Designing a nanobody against a DUF2344 protein

An arginine projects from a helix of the target, a DUF2344 domain-containing protein from Eubacteriales, with a tryptophan one turn away and a glutamate in the loop beyond. The binder facing this site is a nanobody, an antibody domain with three binding loops, CDR1 to CDR3.

Target sequence: MPDQRIQFVKTGRACYISHLDLMRTFQRAFLRAGIHIRHTEGFNPHAYVSIPLPLSVGFSSQCEILEFGLPEGADMEAVPWRLTRVLPEGITVTKCYDAERPYKELCYVNYIITLEYDAGAPVGAENTIRALLGRESLVVSKKSKKAKSGQTQVDLIPLIQRVDYEGRRDSIVMDTILRAQNPGLNPALIVAAIREQCPEMAPDYVSYHRKQVLDRDLRPYE

Starting nanobody: QVQLQESGGGLVQAGGSLRLSCAASGSISRFNLLDWDRQAPGKQRELVATIVKNGVLFYADSVKGRFTISRDNAKNTVYLQMNSLKPEDTAVYYCNARYNSIYEPDEEYWGQGTQVTVSS

Here is the predicted structure of the unmutated complex.
């Protein structure tokens, strides 16, 4: 019998809840909602919840996934409403469904990256960024616990499936499709590359929003 | 501190419509959950509809397709449009506003209720 999944929104001040605290928040929410869920086995069982594609602190999302287990015969249709009523502001459960598709089929994430400029977007900023991400290779350094230097190098270009741009007076919106896993691309590395390679185009503020999760055919993963 | 006042209840024949209003004494924009509940004679209070601050809507199965919850933040008012009313919809209808906090105690406010009676 498959486990169940929920899709949830994470926005506003809730974007700053850590991954561990988010899992604890959901464990408590299931209890407060009166929803019995399966527990882990062993000497110290606890309510089983899993978030296999964690969201970076400070990012928002409309498409987060949490896996859990309902007993047979439970009212799956009531779960979104019951949980949302006890979850804090910024966390809303929008669906509950059976976990039929393996997580390995989650191949891409649609991220909206908004680059904001206090004095207005620099002249040519969009074209410069487009040229940067249009290179055949774009290698950046990122922190790594396994590397001796504490850093490893990653080429961003193979991990970028698509980028569309919308220029505004005070911002640039990047509608991106990025590899989700094996390896995944955190969109903060794209902004790091902009700051390093094109410092005159560096934004004053950046927001990241996870809009959709996609399979290998760029269709909704659910 | 917010006070909620329901209005728009009354007697209506089956198949008819009513629009309930819930006027708040202060801003409703900060509440993450606005609900309509109802309680029929001899029954437990039940959730009818919820509107989340981000626009997500929830409805009880018994009212889906017939009832619509909405909010007007400028007027600090929550509405319940009730169409195709049935005798089973007869109840006192209550407005509820809730703010579930990450860092502070939760806040919850109830109205006094408005009677809806649907005759056959």
């Amino acid at each position: 019998m498959p486990d169940q999944r929920i899709q949830f929104v994470k926005t506003g001040r809730a974007c700053y809840i850590s991954h561990l605290d988010l899992m604890r928040t959901f464990q408590r929410a299931f209890l407060r909602a009166g929803i019995h869920i399966r527990h882990t086995e062993g000497f110290n069982p606890h309510a089983y919840v899993s978030i296999p594609l964690p969201l970076s602190v400070g990012f928002s999302s409309q498409c987060e996934i949490l896996e859990f287990g309902l007993p047979e015969g439970a009212d799956m249709e009531a779960v979104p409403w019951r949980l949302t009523r006890v979850l804090p502001e910024g966390i809303t459960v929008t669906k509950c469904y059976d976990a039929e598709r393996p997580y390995k089929e989650l191949c891409y994430v649609n991220y909206i990256i908004t680059l904001e400029y206090d004095a207005g977007a620099p002249v040519g900023a969009e074209n410069t960024i487009r040229a940067l991400l249009g290179r055949e290779s774009l290698v950046v350094s990122k922190k790594s616990k396994k590397a001796k230097s504490g850093q490893t190098q990653v080429d961003l270009i193979p991990l970028i499936q698509r980028v569309d741009y919308e220029g505004r007076r005070d911002s640039i919106v990047m509608d991106t499709i990025l590899r989700a896993q094996n390896p995944g691309l955190n969109p903060a590395l794209i902004v790091a590359a902009i700051r390093e390679q094109c410092p005159e185009m560096a934004p004053d503020y950046v927001s990241y929003h996870r809009k959709q999760v996609l399979d290998r055919d760029l269709r909704p993963y659910e | 501190q917010v006070q909620l006042q329901e209005s728009g209840g009354g007697l209506v024949q089956a198949g008819g419509s009513l629009r309930l209003s819930c006027a708040a004494s202060g801003s409703i924009s900060r509440f993450n959950l606005l609900d309509w509940d109802r309680q029929a004679p001899g029954k437990q209070r039940e959730l009818v509809a919820t509107i989340v601050k981000n626009g997500v809507l929830f409805y009880a199965d018994s009212v889906k397709g017939r009832f619509t919850i909405s909010r007007d933040n400028a007027k600090n008012t929550v509405y319940l449009q009730m169409n195709s009313l049935k005798p089973e919809d007869t109840a006192v209808y209550y407005c509820n506003a809730r703010y579930n906090s990450i860092y502070e105690p939760d806040e919850e406010y109830w109205g006094q209720g408005t009677q809806v009676t649907v005759s056959s």

Every structure and outcome here comes from prediction, and no affinity has been measured. Numbering runs sequentially along each chain and follows no antibody scheme. Each round makes replacements in the nanobody and compares the variant with the incumbent, the best design so far.

How does K53L/F58S, a pair of replacements in CDR2, look for binding?

Result: Very poor; predicted binding deteriorates sharply, and the variant cannot be placed reliably on the target. In the incumbent, Lys53 forms a salt bridge with the target's Glu89, while Phe58 lies against its Pro80, Trp81 and Thr84. Leucine has no charge and serine is too small to cover that patch, so either loss could be responsible.

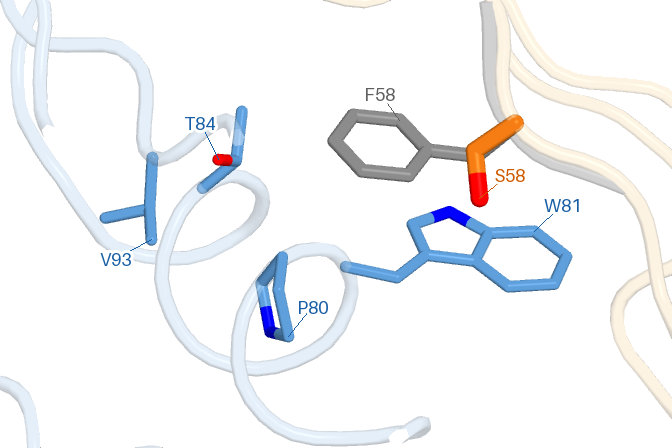
F58S laid onto the incumbent's pose near the target's Pro80, Trp81 and Thr84, with the old side chain gray, the new one orange and target residues blue. These views use one predicted model apiece and draw its polar contacts as dashes; the description keeps to bonds found in a majority of the models.

How does L33Y/Y99G change binding to the target?

Result: It is predicted to erode binding severely, leaving no dependable pose. Leu33 in CDR1 rests against the target's Arg85, and Tyr99 in CDR3 touches and hydrogen-bonds to its Glu89. A tyrosine may crowd the arginine, while glycine removes a side chain and probably loosens CDR3. The two effects cannot be separated.

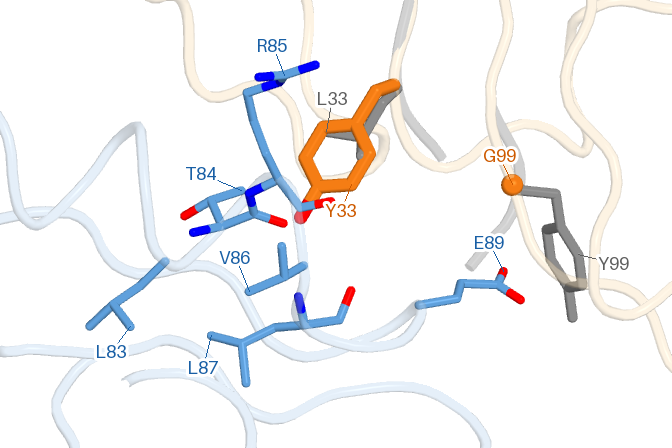
L33Y/Y99G on the incumbent's pose, with the target's Arg85 and Glu89.

Should we expect Y59G/N100D to boost binding?

Result: No, expect a steep decline, with the modelled placement uncertain. Tyr59 in CDR2 only grazes the target's Trp81, but Asn100 in CDR3 hydrogen-bonds to the target backbone at Arg85, Leu87 and Glu89. Aspartate has a similar shape, yet its side chain cannot donate hydrogen bonds to backbone carbonyls. That is a plausible cause, although glycine at 59 could also unsettle the nanobody.

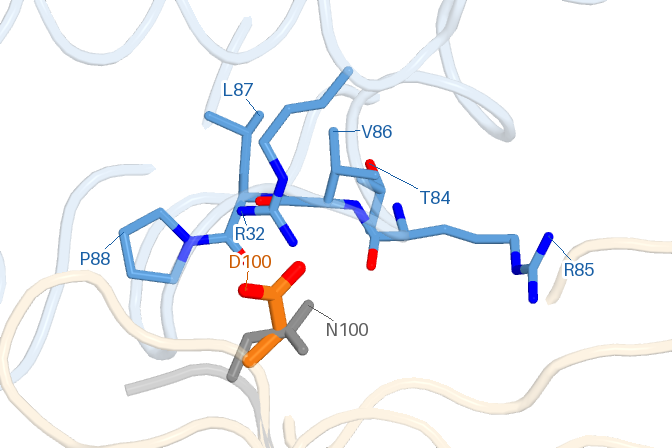
N100D on the incumbent's pose, beside the target's Arg85, Leu87 and Pro88.

What is the outlook for L33I/D35K, both in CDR1?

Result: Very poor; computed binding falls heavily and no convincing complex emerges. Both original residues meet the target's Arg85, Leu33 by packing and Asp35 through a salt bridge. Lysine puts a positive charge where a negative one complemented the arginine. Repulsion is the natural suspect, but isoleucine may contribute.

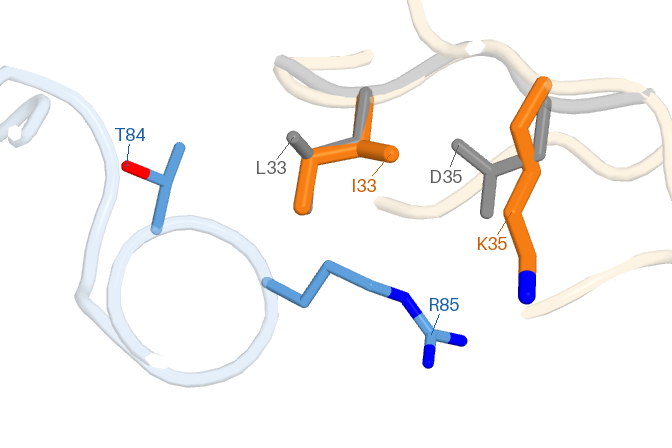
L33I/D35K on the incumbent's pose, facing the target's Thr84 and Arg85.

What does D35W/Y99L do to binding?

Result: It greatly weakens predicted binding, and the pose is left in doubt. Tryptophan is bulky and cannot replace Asp35's salt bridge to the target's Arg85. Leucine lacks the hydroxyl Tyr99 can offer to the target's Glu89. Both replacements of Asp35 suggest that the acid matters, though neither tests it alone.

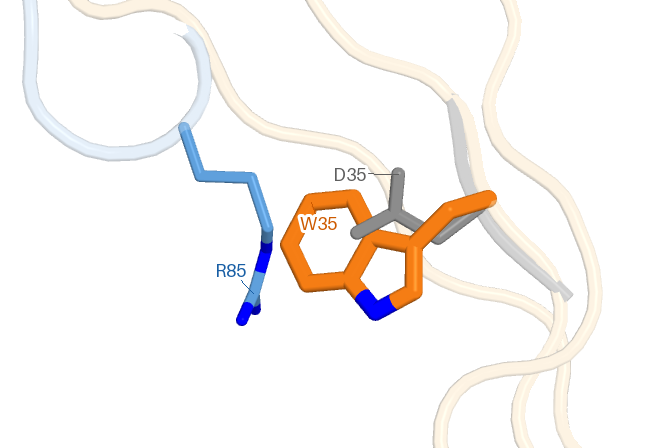
D35W on the incumbent's pose, next to the target's Arg85.

Is Y103T, in CDR3, likely to strengthen binding?

Result: No, a large drop is predicted, with no trustworthy placement. Tyr103 lies against the target's Arg13. An aromatic ring gives an arginine a broad surface to lean on, which short threonine probably cannot supply. This replacement comes alone, so the loss belongs to position 103.

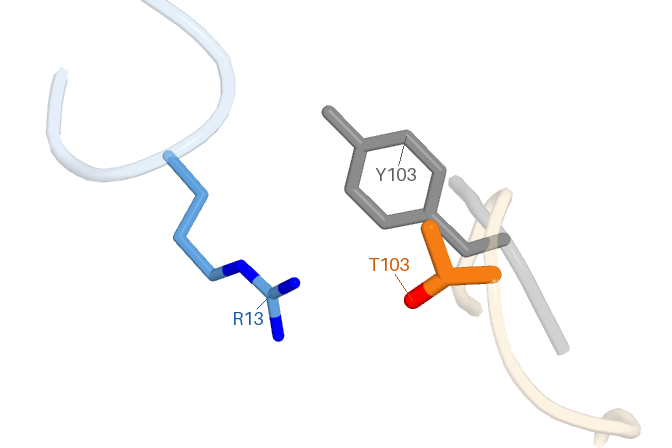
Y103T on the incumbent's pose, near the target's Arg13.

How does N32D, in CDR1, look for binding?

Result: Very poor; modelled binding collapses and the nanobody finds no settled position. Asn32 sits against the target's Glu89. Aspartate barely changes the shape but brings a negative charge beside another, so repulsion is a likely explanation.

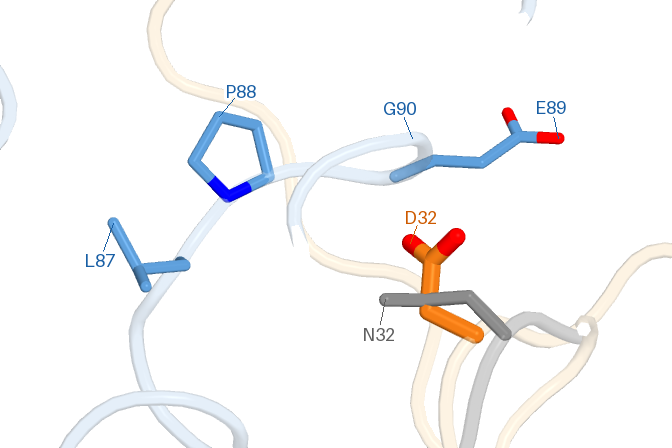
N32D on the incumbent's pose, beside the target's loop from Leu87 to Gly90.

How does F58E/Y103N affect binding?

Result: It erodes predicted binding drastically, and the docking is unreliable. Phe58 no longer offers a ring to the target's Pro80, Trp81 and Thr84, nor Tyr103 to its Arg13. Polar side chains seem poor substitutes on these surfaces, but Y103T shows that changing position 103 can be enough, so the glutamate's share is unknown.

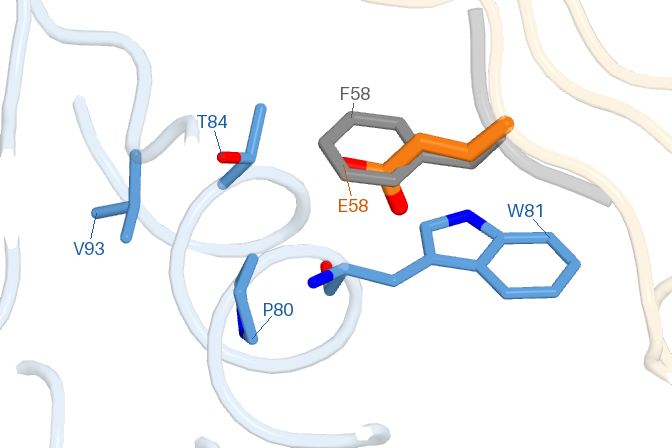
F58E on the incumbent's pose, with the target's Pro80, Trp81 and Thr84.

Should we expect L33V to boost binding?

Result: Yes, a boost is predicted, and this variant becomes the incumbent. Val33 still rests against the target's Arg85, with a shorter side chain. The binder's Asn32 gains a hydrogen bond to the backbone of the target's Leu87, Lys53 settles against the target's Glu89, and Asn100 meets its Val86. Meanwhile the binder's Val52 leaves the target's Thr92, and Tyr99 lets go of Glu89. The smaller residue may let its neighbours sit more snugly, outweighing those losses.

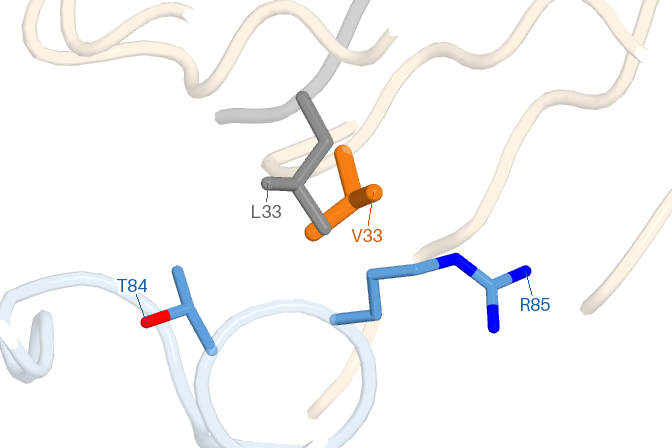
L33V beside the target's Thr84 and Arg85.

What are the prospects for F58I?

Result: Very poor; predicted binding deteriorates steeply, without a credible pose. Isoleucine is hydrophobic like Phe58, but it is smaller and branched, with no flat face for the target's Pro80, Trp81 and Thr84. Together with the serine and glutamate variants, this suggests that the patch needs the ring's size and shape as well as its oiliness.

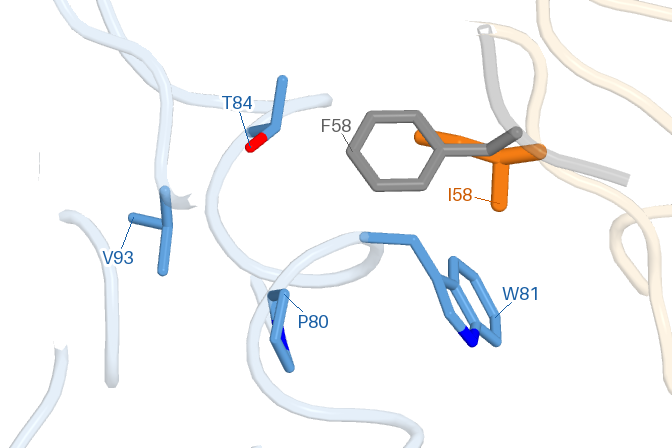
F58I on the incumbent's pose, near the target's Pro80, Trp81 and Thr84.

How does Y99R/I102F, both in CDR3, change binding?

Result: It erodes predicted binding, so the incumbent stays. Tyr99 now only brushes the target's Arg13, and Arg99 finds no lasting partner. Ile102 touches the target's Ile17 and Pro88; Phe102 keeps these and also reaches Ala14, Thr25 and Ile91. The binder's Arg98 gains a hydrogen bond to the backbone of the target's Arg85, but Thr50 loses its hydrogen bond and packing with the target's Trp81. That loss, or extra positive charge near an arginine-rich surface, may outweigh the added contact.

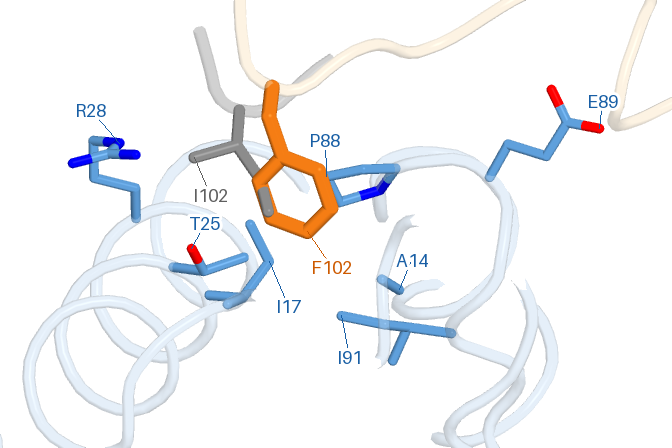
I102F among the target's Ala14, Ile17, Thr25, Pro88 and Ile91.

Is I102F/D106I likely to improve binding?

Result: Yes, an improvement is predicted, and both replacements join Val33 in the incumbent. Phe102 again spreads across the target's Ala14, Ile17, Thr25, Pro88 and Ile91, a mostly nonpolar pocket suited to a large ring, and its backbone hydrogen-bonds to the target's Arg28. Further along CDR3, Ile106 trades Asp106's salt bridge with the target's Arg32 for packing against it. The binder's Arg98 again bonds to the backbone of the target's Arg85, and this time Thr50 keeps its hold. Phe102 appears in both a losing and a winning pair, so its companion matters and neither replacement earns the credit alone.

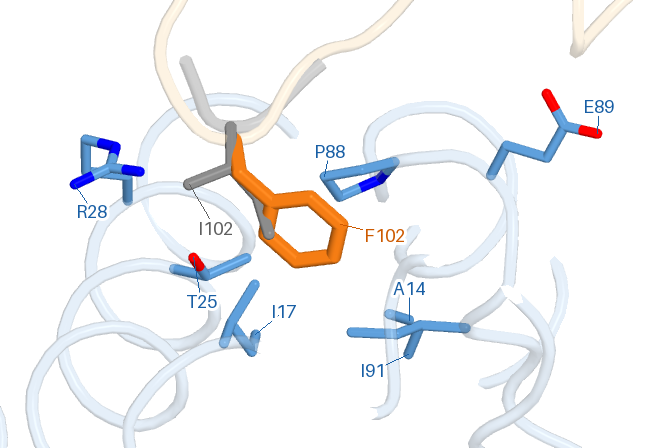
I102F with the target's Ala14, Ile17, Thr25, Arg28, Pro88 and Ile91.

How does S101L, in CDR3, look for binding?

Result: Poor; computed binding deteriorates. Ser101 hardly meets the target's Pro88, whereas Leu101 presses on its Glu89. The binder's neighbouring Asn100 gives up its hydrogen bonds to the target backbone at Arg85 and Leu87, bonding at Val86 and Glu89 instead. The bulkier residue seems to shift the loop into a less favorable arrangement, while setting a greasy group against a charge.

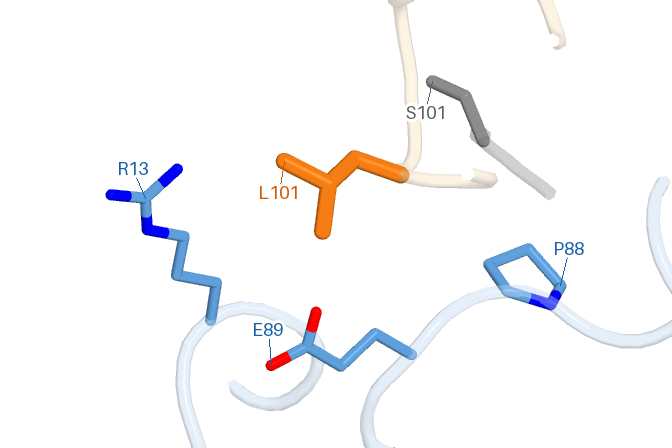
S101L near the target's Arg13, Pro88 and Glu89.

What does V33I/T50V do to binding?

Result: It weakens predicted binding. Ile33 adds the target's Thr84 to the existing contact with Arg85, and the binder's Asp37 gains a salt bridge to that arginine. In CDR2, however, Val50 lacks Thr50's hydroxyl and loses both the hydrogen bond and the packing with the target's Trp81, from which the binder's Ala60 also parts. The looser hold on the tryptophan may be the cost, though renewed bulk at 33 could share the blame.

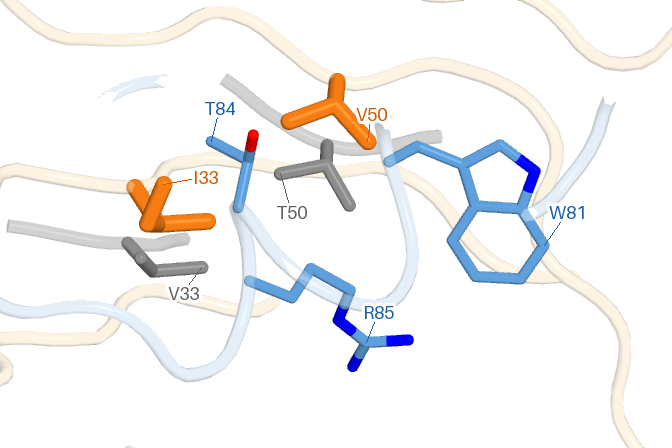
V33I/T50V with the target's Trp81, Thr84 and Arg85.

Should we expect N32M/V33G to boost binding?

Result: No, expect a severe decline, with no reliable model of the complex. Methionine cannot reproduce Asn32's side-chain hydrogen bonding to the backbone of the target's Leu87, and glycine leaves nothing of Val33 to support the target's Arg85. Either could undo the fit of CDR1.

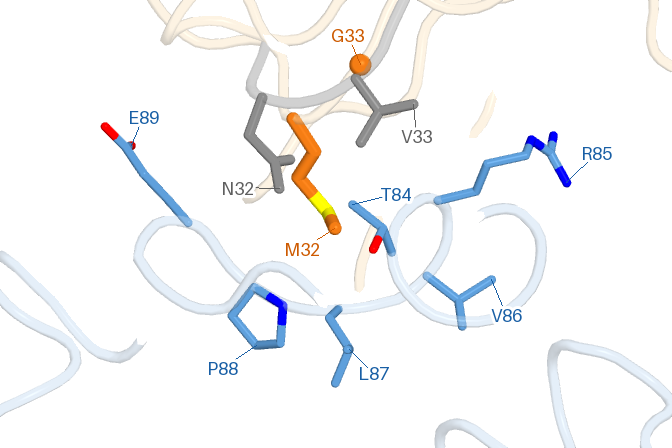
N32M/V33G on the incumbent's pose, along the target's Thr84 to Glu89.

How does N96F, at the base of CDR3, look for binding?

Result: Very poor; predicted binding drops sharply. Old and new side chains alike only skim the target's Arg85, so the direct contact does not explain it. Elsewhere the binder's Thr50 loses the target's Trp81 and Asn32 loses its Glu89, while Asn100 picks up contacts with the target's Val86, Pro88 and Glu89. The large ring may disturb how the binding loops sit together.

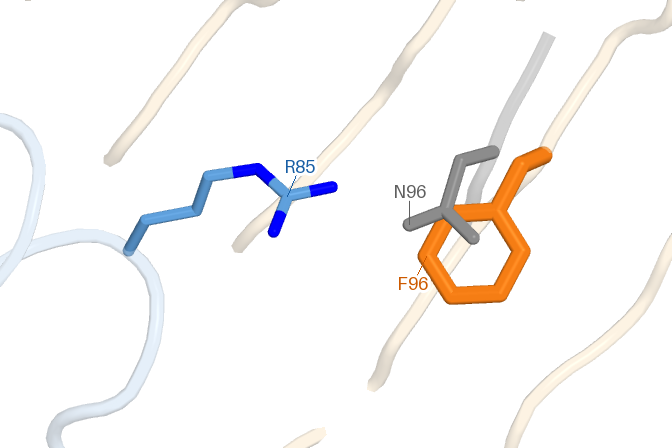
N96F near the target's Arg85.

The best design overall carries L33V/I102F/D106I. It is predicted to bind better than the starting nanobody, with moderate confidence in the modelled interface.

Final nanobody: QVQLQESGGGLVQAGGSLRLSCAASGSISRFNVLDWDRQAPGKQRELVATIVKNGVLFYADSVKGRFTISRDNAKNTVYLQMNSLKPEDTAVYYCNARYNSFYEPIEEYWGQGTQVTVSS

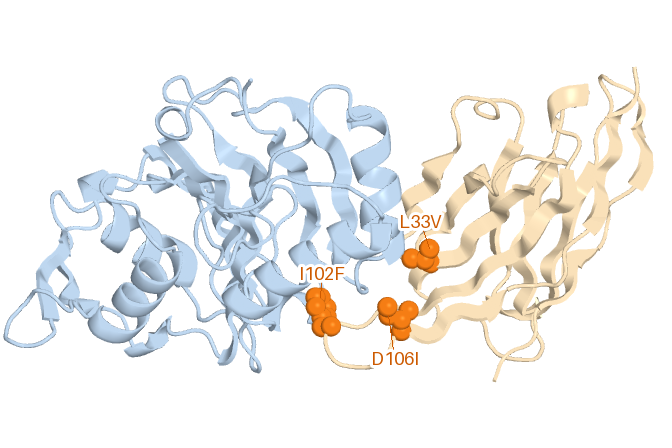
The whole final complex, with the target pale blue, the nanobody pale orange and the side chains changed by L33V/I102F/D106I as orange spheres.

What does this target want from a binder? Around its Arg85, the predictions favor a compact valine at binder position 33, an acid at 35 and no bulky ring at 96. Around its Trp81, they favor an aromatic ring at 58 and probably threonine's hydroxyl at 50, with the framework's Leu47 and Ala60 alongside. Along its Leu87 to Glu89 loop, the favored design has neutral hydrogen-bonding asparagines at 32 and 100, a lysine at 53 and a small serine at 101.

In the rest of CDR3, the predictions favor phenylalanine at 102 together with isoleucine at 106, and keeping Tyr103, which in the final model lies against the target's Ile17 and hydrogen-bonds to its Asp21. They argue against an acid beside the target's Glu89, against giving up the rings at 58 and 103, and, less directly, against a new positive charge facing Arg85. Extra contact is no guarantee of a predicted gain when it displaces the hydrogen bonds already holding the loops in place.